Biochemist: The target is the flagellar protein FlgN from Oscillospiraceae.

Target sequence: MEFKDYLTFLQKLHQELTDLNAVEQKKIAAVQAGDLDTLDACMKQEQAATMSLRGQEQRRNQLLKQLGLEQIPLRELPRHAPDALRSETQQTVERLMRTYQVLSSAQGAARTLMESDLRKIERQLERGGPAARKSSEKGPAHTTDFRA

Starting minibinder: MEKRFRRLLARLRLLKEAIAEAERRADKDDEGEISYIRDLKRQFRLLIYYMSSELLDYVLSALEGGEPLSEEIEEIFEEFEELVKEA

In silico complex, binder last:
Amino acid sequence: MEFKDYLTFLQKLHQELTDLNAVEQKKIAAVQAGDLDTLDACMKQEQAATMSLRGQEQRRNQLLKQLGLEQIPLRELPRHAPDALRSETQQTVERLMRTYQVLSSAQGAARTLMESDLRKIERQLERGGPAARKSSEKGPAHTTDFRA
Amino acid sequence: MEKRFRRLLARLRLLKEAIAEAERRADKDDEGEISYIRDLKRQFRLLIYYMSSELLDYVLSALEGGEPLSEEIEEIFEEFEELVKEA
């Protein structure tokens, strides 16, 4: 197994992450629009992508171990590339780093919108639950915080 | 990290049990009880989506940072996947 094989792996991974970003953008729009059918379809695609990425994480670990690079951060990878591959490796690393950042931002935006919806539902459940109806107007129900 | 996922899993299981109990006890003609069950199911689905997003972020962070996924995380994925199948 050679360094070029790992570079090829990273380029394929970048394509998978780019495809996932399209799903995540659709997910954000679906949450904003209250479009539950689209949101459910995005969830199924996200689950499939997460399963694939778990396999890719295991494959990445195997390849890095074979190269003796398991302790090298991604941004330092070009320093370990053969001279002939250094420029291509740098470009691939830069594309990956950008794509990770875009995905992280998209996930954060989607979760913020979902947190808002969850808080609304939690308040509705506090007002309409069997315990709330029986216990009268005293002692409001506990609010659940799922962030911690 | 794993502690937060375990907490989310525990919350999902409690919510699933609450839905099942509410359905067993519900008077089909009581619109308030039916609406309550619908809201519980909505909460359950949104929490599934929220946890799915958190798990994806964990995998992406592991890929970016070069860290292996722990055995604990693999167990959490398996438990979450079973909950999603039943949703």

Structural biologist: Every structure and binding outcome here is a computational prediction, not a measurement.

Biochemist: What do the binder mutations Y49Q and L69D do together?

Structural biologist: Predicted binding is about the same, so the parent sequence stays. Gln49 keeps the tyrosine's contacts with target Leu39 and Met43, loses Asp40 and hydrogen-bonds to Leu39's backbone. In the binder's loop, Asp69 forms a salt bridge with target Arg54 but brings like charge near Glu57, where leucine made a backbone hydrogen bond. These effects may cancel.

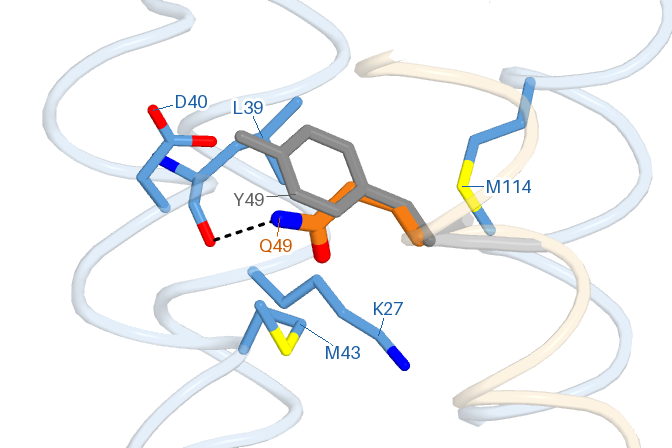
Y49Q near target Leu39, Asp40 and Met43, with the old side chain gray, the new one orange and target residues blue. Here and below, any dashes link polar atoms that lie close in one sampled model; the text goes by what most predictions agree on, which may be fewer bonds.

Biochemist: What about Q43F with S52Y?

Structural biologist: The modelled interaction gets weaker, and both are dropped. In binder helix 2, Phe43 extends glutamine's contact with target Leu125 to Leu118, Ile121 and Glu122. Tyr52 lies against target Gln47, Thr50 and Met51, but loses serine's hydrogen bond to Glu46. That loss or the added bulk may hurt, though neither mutation is isolated.

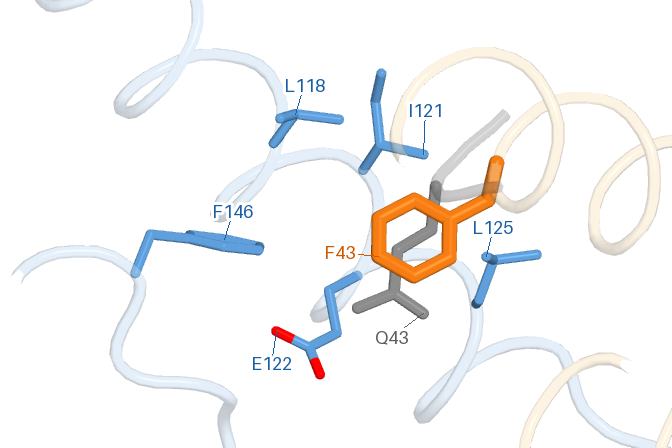
Q43F beside target Leu118, Ile121, Glu122 and Leu125.

Biochemist: And Y49W with V59D?

Structural biologist: This candidate is a far poorer predicted binder and is discarded. Trp49 keeps tyrosine's partners and adds target Leu36 and Met114. Asp59 loses valine's contact with target Arg54 and puts a charge against Leu53, while binder Tyr36, Asp39 and Leu40 all lose target Leu125. Burying a carboxylate is costly, but the larger ring could also be responsible.

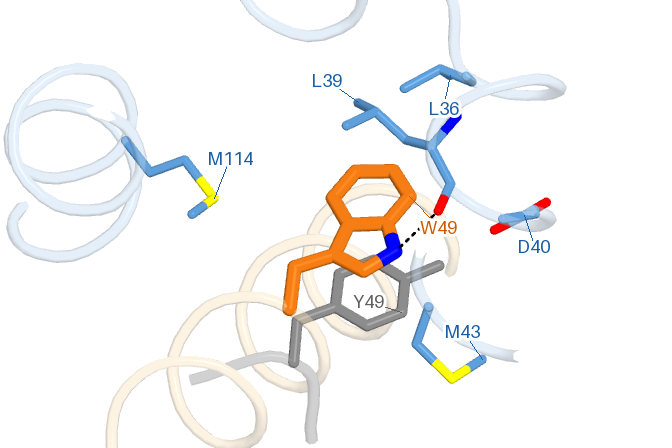
Y49W among target Leu36, Leu39, Asp40, Met43 and Met114.

Biochemist: How does the charge reversal E74K fare?

Structural biologist: The predicted complex is about as stable, so Glu74 stays. This helix 3 glutamate forms a salt bridge with target Arg54, whereas lysine only grazes Gln58. The bridge appears dispensable.

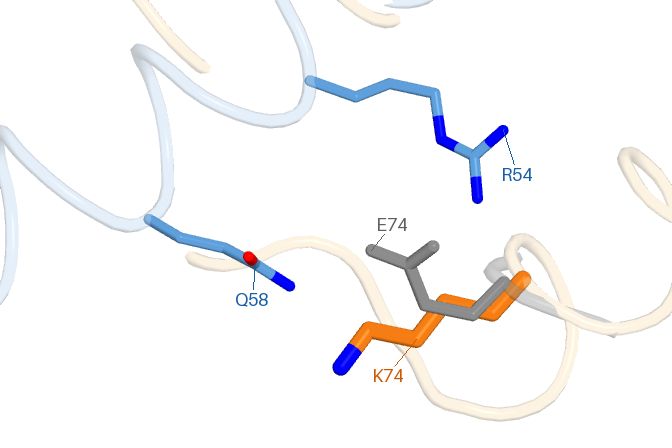
E74K near target Arg54 and Gln58.

Biochemist: What happens with V84M?

Structural biologist: Modelled binding hardly changes, and valine is retained. Near the end of helix 3, it rests against target Met43 and Gln47, while methionine keeps only Gln47. Extra length seems to offer nothing here.

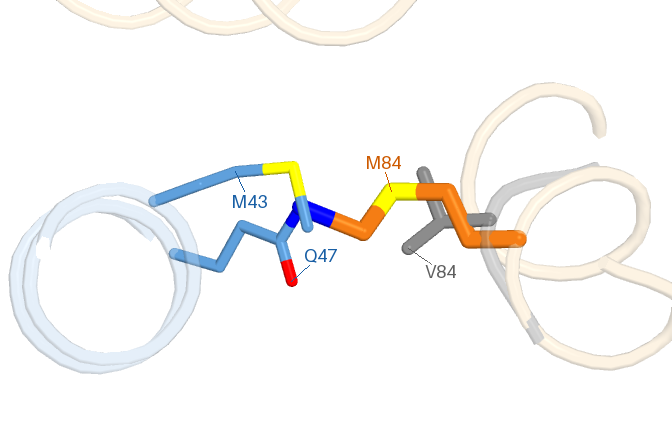
V84M beside target Met43 and Gln47.

Biochemist: And E54W with L63F?

Structural biologist: They leave predicted binding level and are not kept. Trp54 still touches target Arg111, without glutamate's salt bridge. Phe63 keeps leucine's contacts with target Leu13, Leu53 and Glu57, exchanging Tyr100 for Gln56 and Arg60. Both sites seem to accommodate a ring.

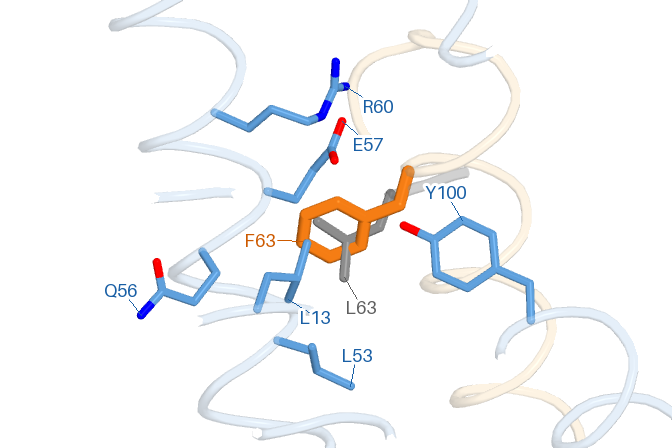
L63F among target Leu13, Leu53, Gln56, Glu57, Arg60 and Tyr100.

Biochemist: What comes of R42K with F77M?

Structural biologist: The pair is predicted to boost binding, and this candidate becomes the parent sequence. Lys42 touches target Leu36, where arginine touched Ile121. Met77 retains phenylalanine's contact with target Arg54. Meanwhile, binder Arg45 switches its salt bridge from target Asp40 to Asp37 and hydrogen-bonds to Leu36's backbone. The helices may settle together better, but neither mutation can be credited alone.

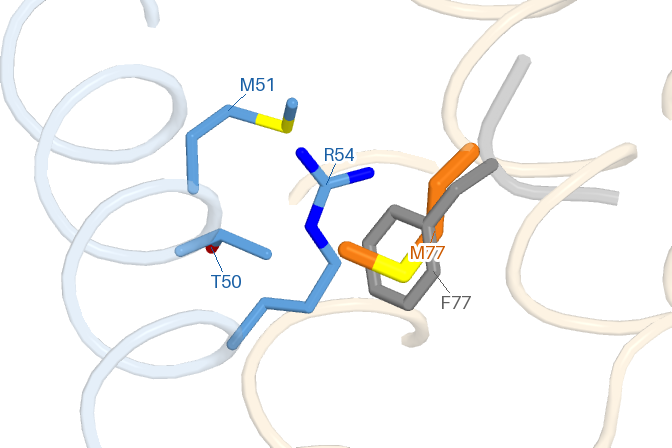
F77M near target Thr50, Met51 and Arg54.

Biochemist: What does E64M do on that background?

Structural biologist: The modelled interaction is essentially unchanged, so Glu64 remains. Methionine keeps glutamate's contact with target Tyr100 and adds Leu96. It suits those hydrophobic neighbors chemically, yet brings no evident gain.

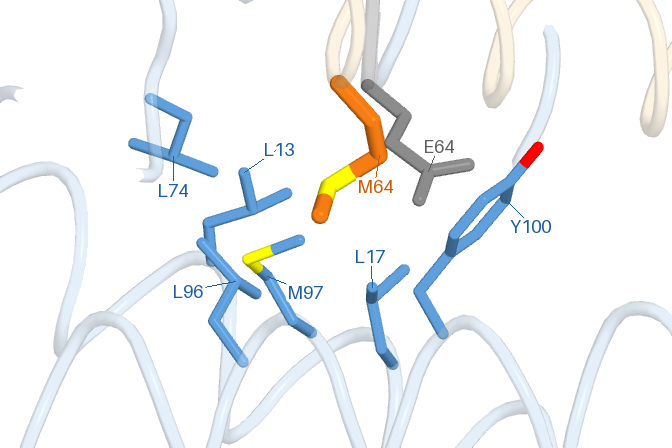
E64M near target Leu96 and Tyr100.

Biochemist: And S53Y?

Structural biologist: It is predicted to destabilize the complex severely and is rejected. Ser53, midway along helix 2, hydrogen-bonds to target Lys27 and Gln107, and through backbone bonds to Glu46 and Gln107. Tyrosine retains only a bond to Gln107's backbone, while pressing against Ala110, Arg111 and Met114. The ring probably crowds a tight polar site and disrupts its network.

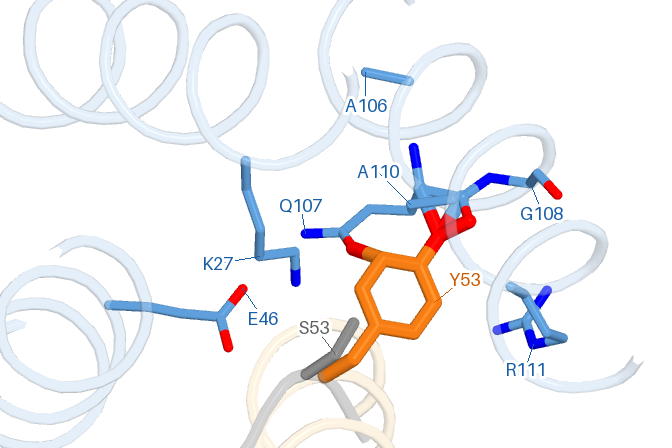
S53Y among target Lys27, Glu46, Gln107, Ala110 and Arg111.

Biochemist: How about E54A?

Structural biologist: Predicted binding holds steady, and the parent sequence stands. Alanine gives up the salt bridge and scarcely reaches target Arg111, although binder Ser53 gains hydrogen bonds to that arginine. Together with the tryptophan result, this suggests position 54 need not be acidic.

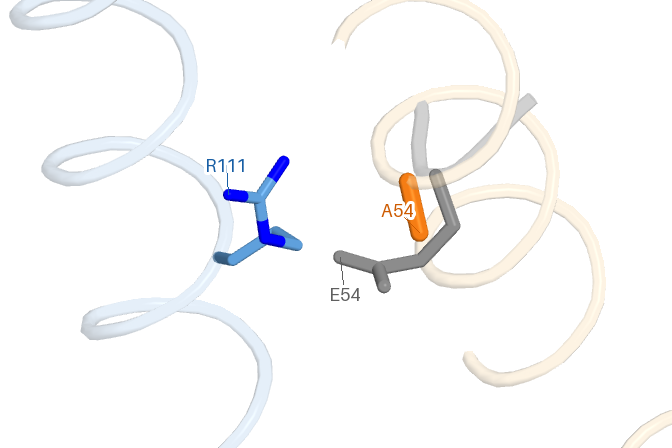
E54A beside target Arg111.

Biochemist: What does Y49A do?

Structural biologist: The modelled interaction gets stronger, making this the new parent sequence. Alanine still touches target Leu39 and Met43, but loses tyrosine's hydrogen bond to Asp40. Binder Arg45 now forms a salt bridge with that aspartate, and binder Leu46 reaches target Leu36. Removing the ring may let these neighbors fit better. That is compatible with glutamine's neutral result and tryptophan's poor one, though each came with another mutation.

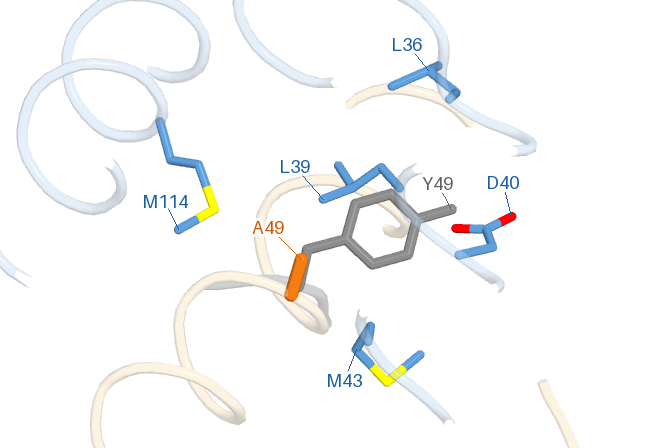
Y49A near target Leu36, Leu39, Asp40 and Met43.

Biochemist: And D39I?

Structural biologist: This candidate is an equivalent predicted binder, so Asp39 stays. Isoleucine keeps the contact with target Leu125 and swaps Ile121 for Gln124, while binder Gln43 loses Leu125. Contacts seem to be redistributed without improving.

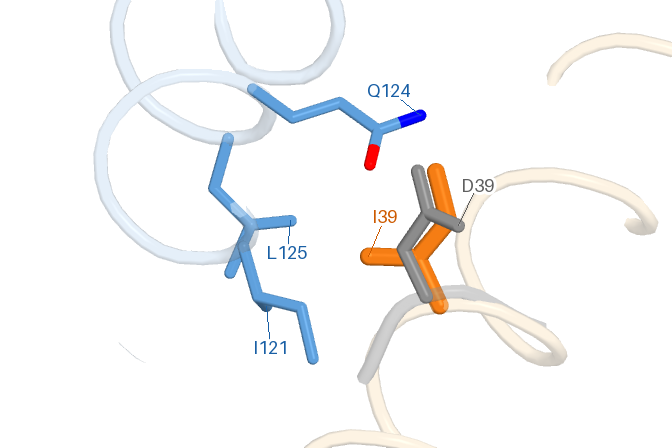
D39I beside target Ile121, Gln124 and Leu125.

Biochemist: What about L46V with E64I?

Structural biologist: Predicted stability barely moves, and neither is carried forward. Val46 keeps leucine's contact with target Leu118, trading Leu36 and Asp117 for Met114. Ile64 adds target Leu96 and Met97 to Tyr100. As with methionine, more hydrophobic contact at 64 shows no benefit, although Val46 could mask one.

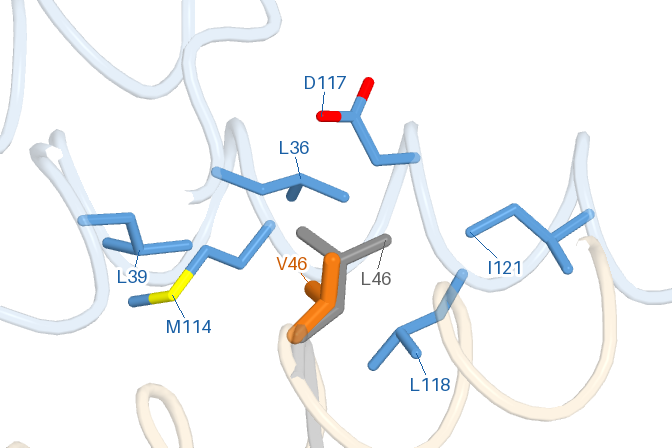
L46V among target Leu36, Met114, Asp117 and Leu118.

Biochemist: How does G32P turn out?

Structural biologist: Modelled binding is much the same, so glycine stays. Early in helix 2, it brushes target Gly128 and Arg133, and proline brushes only Arg133. Stiffening this peripheral spot seems to matter little.

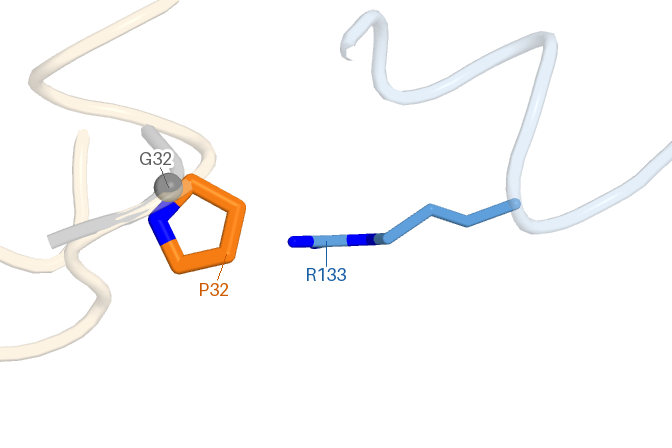
G32P near target Arg133.

Biochemist: And K3E with D57A?

Structural biologist: They make no clear difference to predicted binding and are set aside. Position 3, in helix 1, has no consistent target contact with either charge. Ala57 touches target Gln107 and loses aspartate's salt bridge with Arg111. Binder Glu54 may suffice as that arginine's partner.

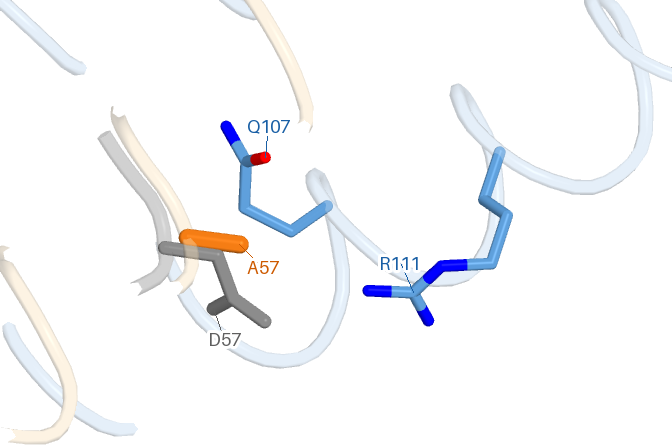
D57A near target Gln107 and Arg111.

Biochemist: What do A62V and E67G give?

Structural biologist: The modelled interaction is comparable, and the parent sequence is kept. Val62 reaches target Glu57, where alanine had no lasting contact. Loop position 67 only skims Glu57 as either glutamate or glycine. Both probably lie too near the edge to contribute much.

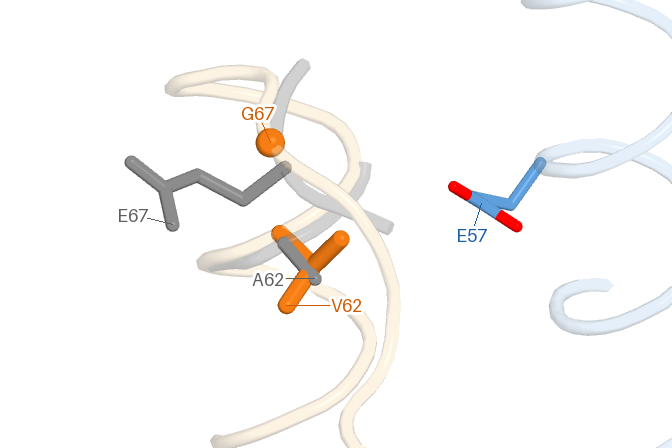
A62V and E67G near target Glu57.

Biochemist: Which design comes out best overall?

Structural biologist: The one carrying R42K, F77M and Y49A. It is a better predicted binder than the start, and its interface is modelled with confidence.

Final sequence: MEKRFRRLLARLRLLKEAIAEAERRADKDDEGEISYIRDLKKQFRLLIAYMSSELLDYVLSALEGGEPLSEEIEEIMEEFEELVKEA

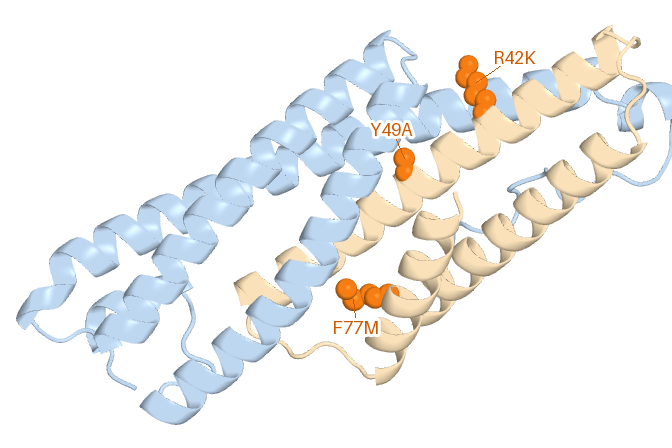
The final complex, with the target pale blue, the binder pale orange and side chains that differ from the start as orange spheres.

Biochemist: What does this target want from a binder?

Structural biologist: The predictions favor a long helix carrying most of the interface. Binder Tyr36, Leu40, Leu46, Leu47 and Tyr50 cover the target's hydrophobic Leu125, Leu118 and Met114, while Leu56, Val59, Leu60 and Leu63 meet Leu20, Leu53, Tyr100 and Leu13. Several were never varied, so their need for nonpolar side chains is inferred from contacts.

Between those patches, small residues are favored: alanine at 49, serine at 53 for hydrogen bonding to target Glu46 and Gln107, and probably serine at 52. Binder Arg45 complements target Asp37 and Asp40. Lys42 and helix 3's Met77 are favored as a pair. The salt bridges from 54, 57 and 74 each look expendable, though they were not removed together.

The predictions argue against bulk at 53 and, less certainly, against large rings at 49, the aromatic pair at 43 and 52, and a charge at 59. Extra hydrophobicity at 39 or 64 brings no predicted gain.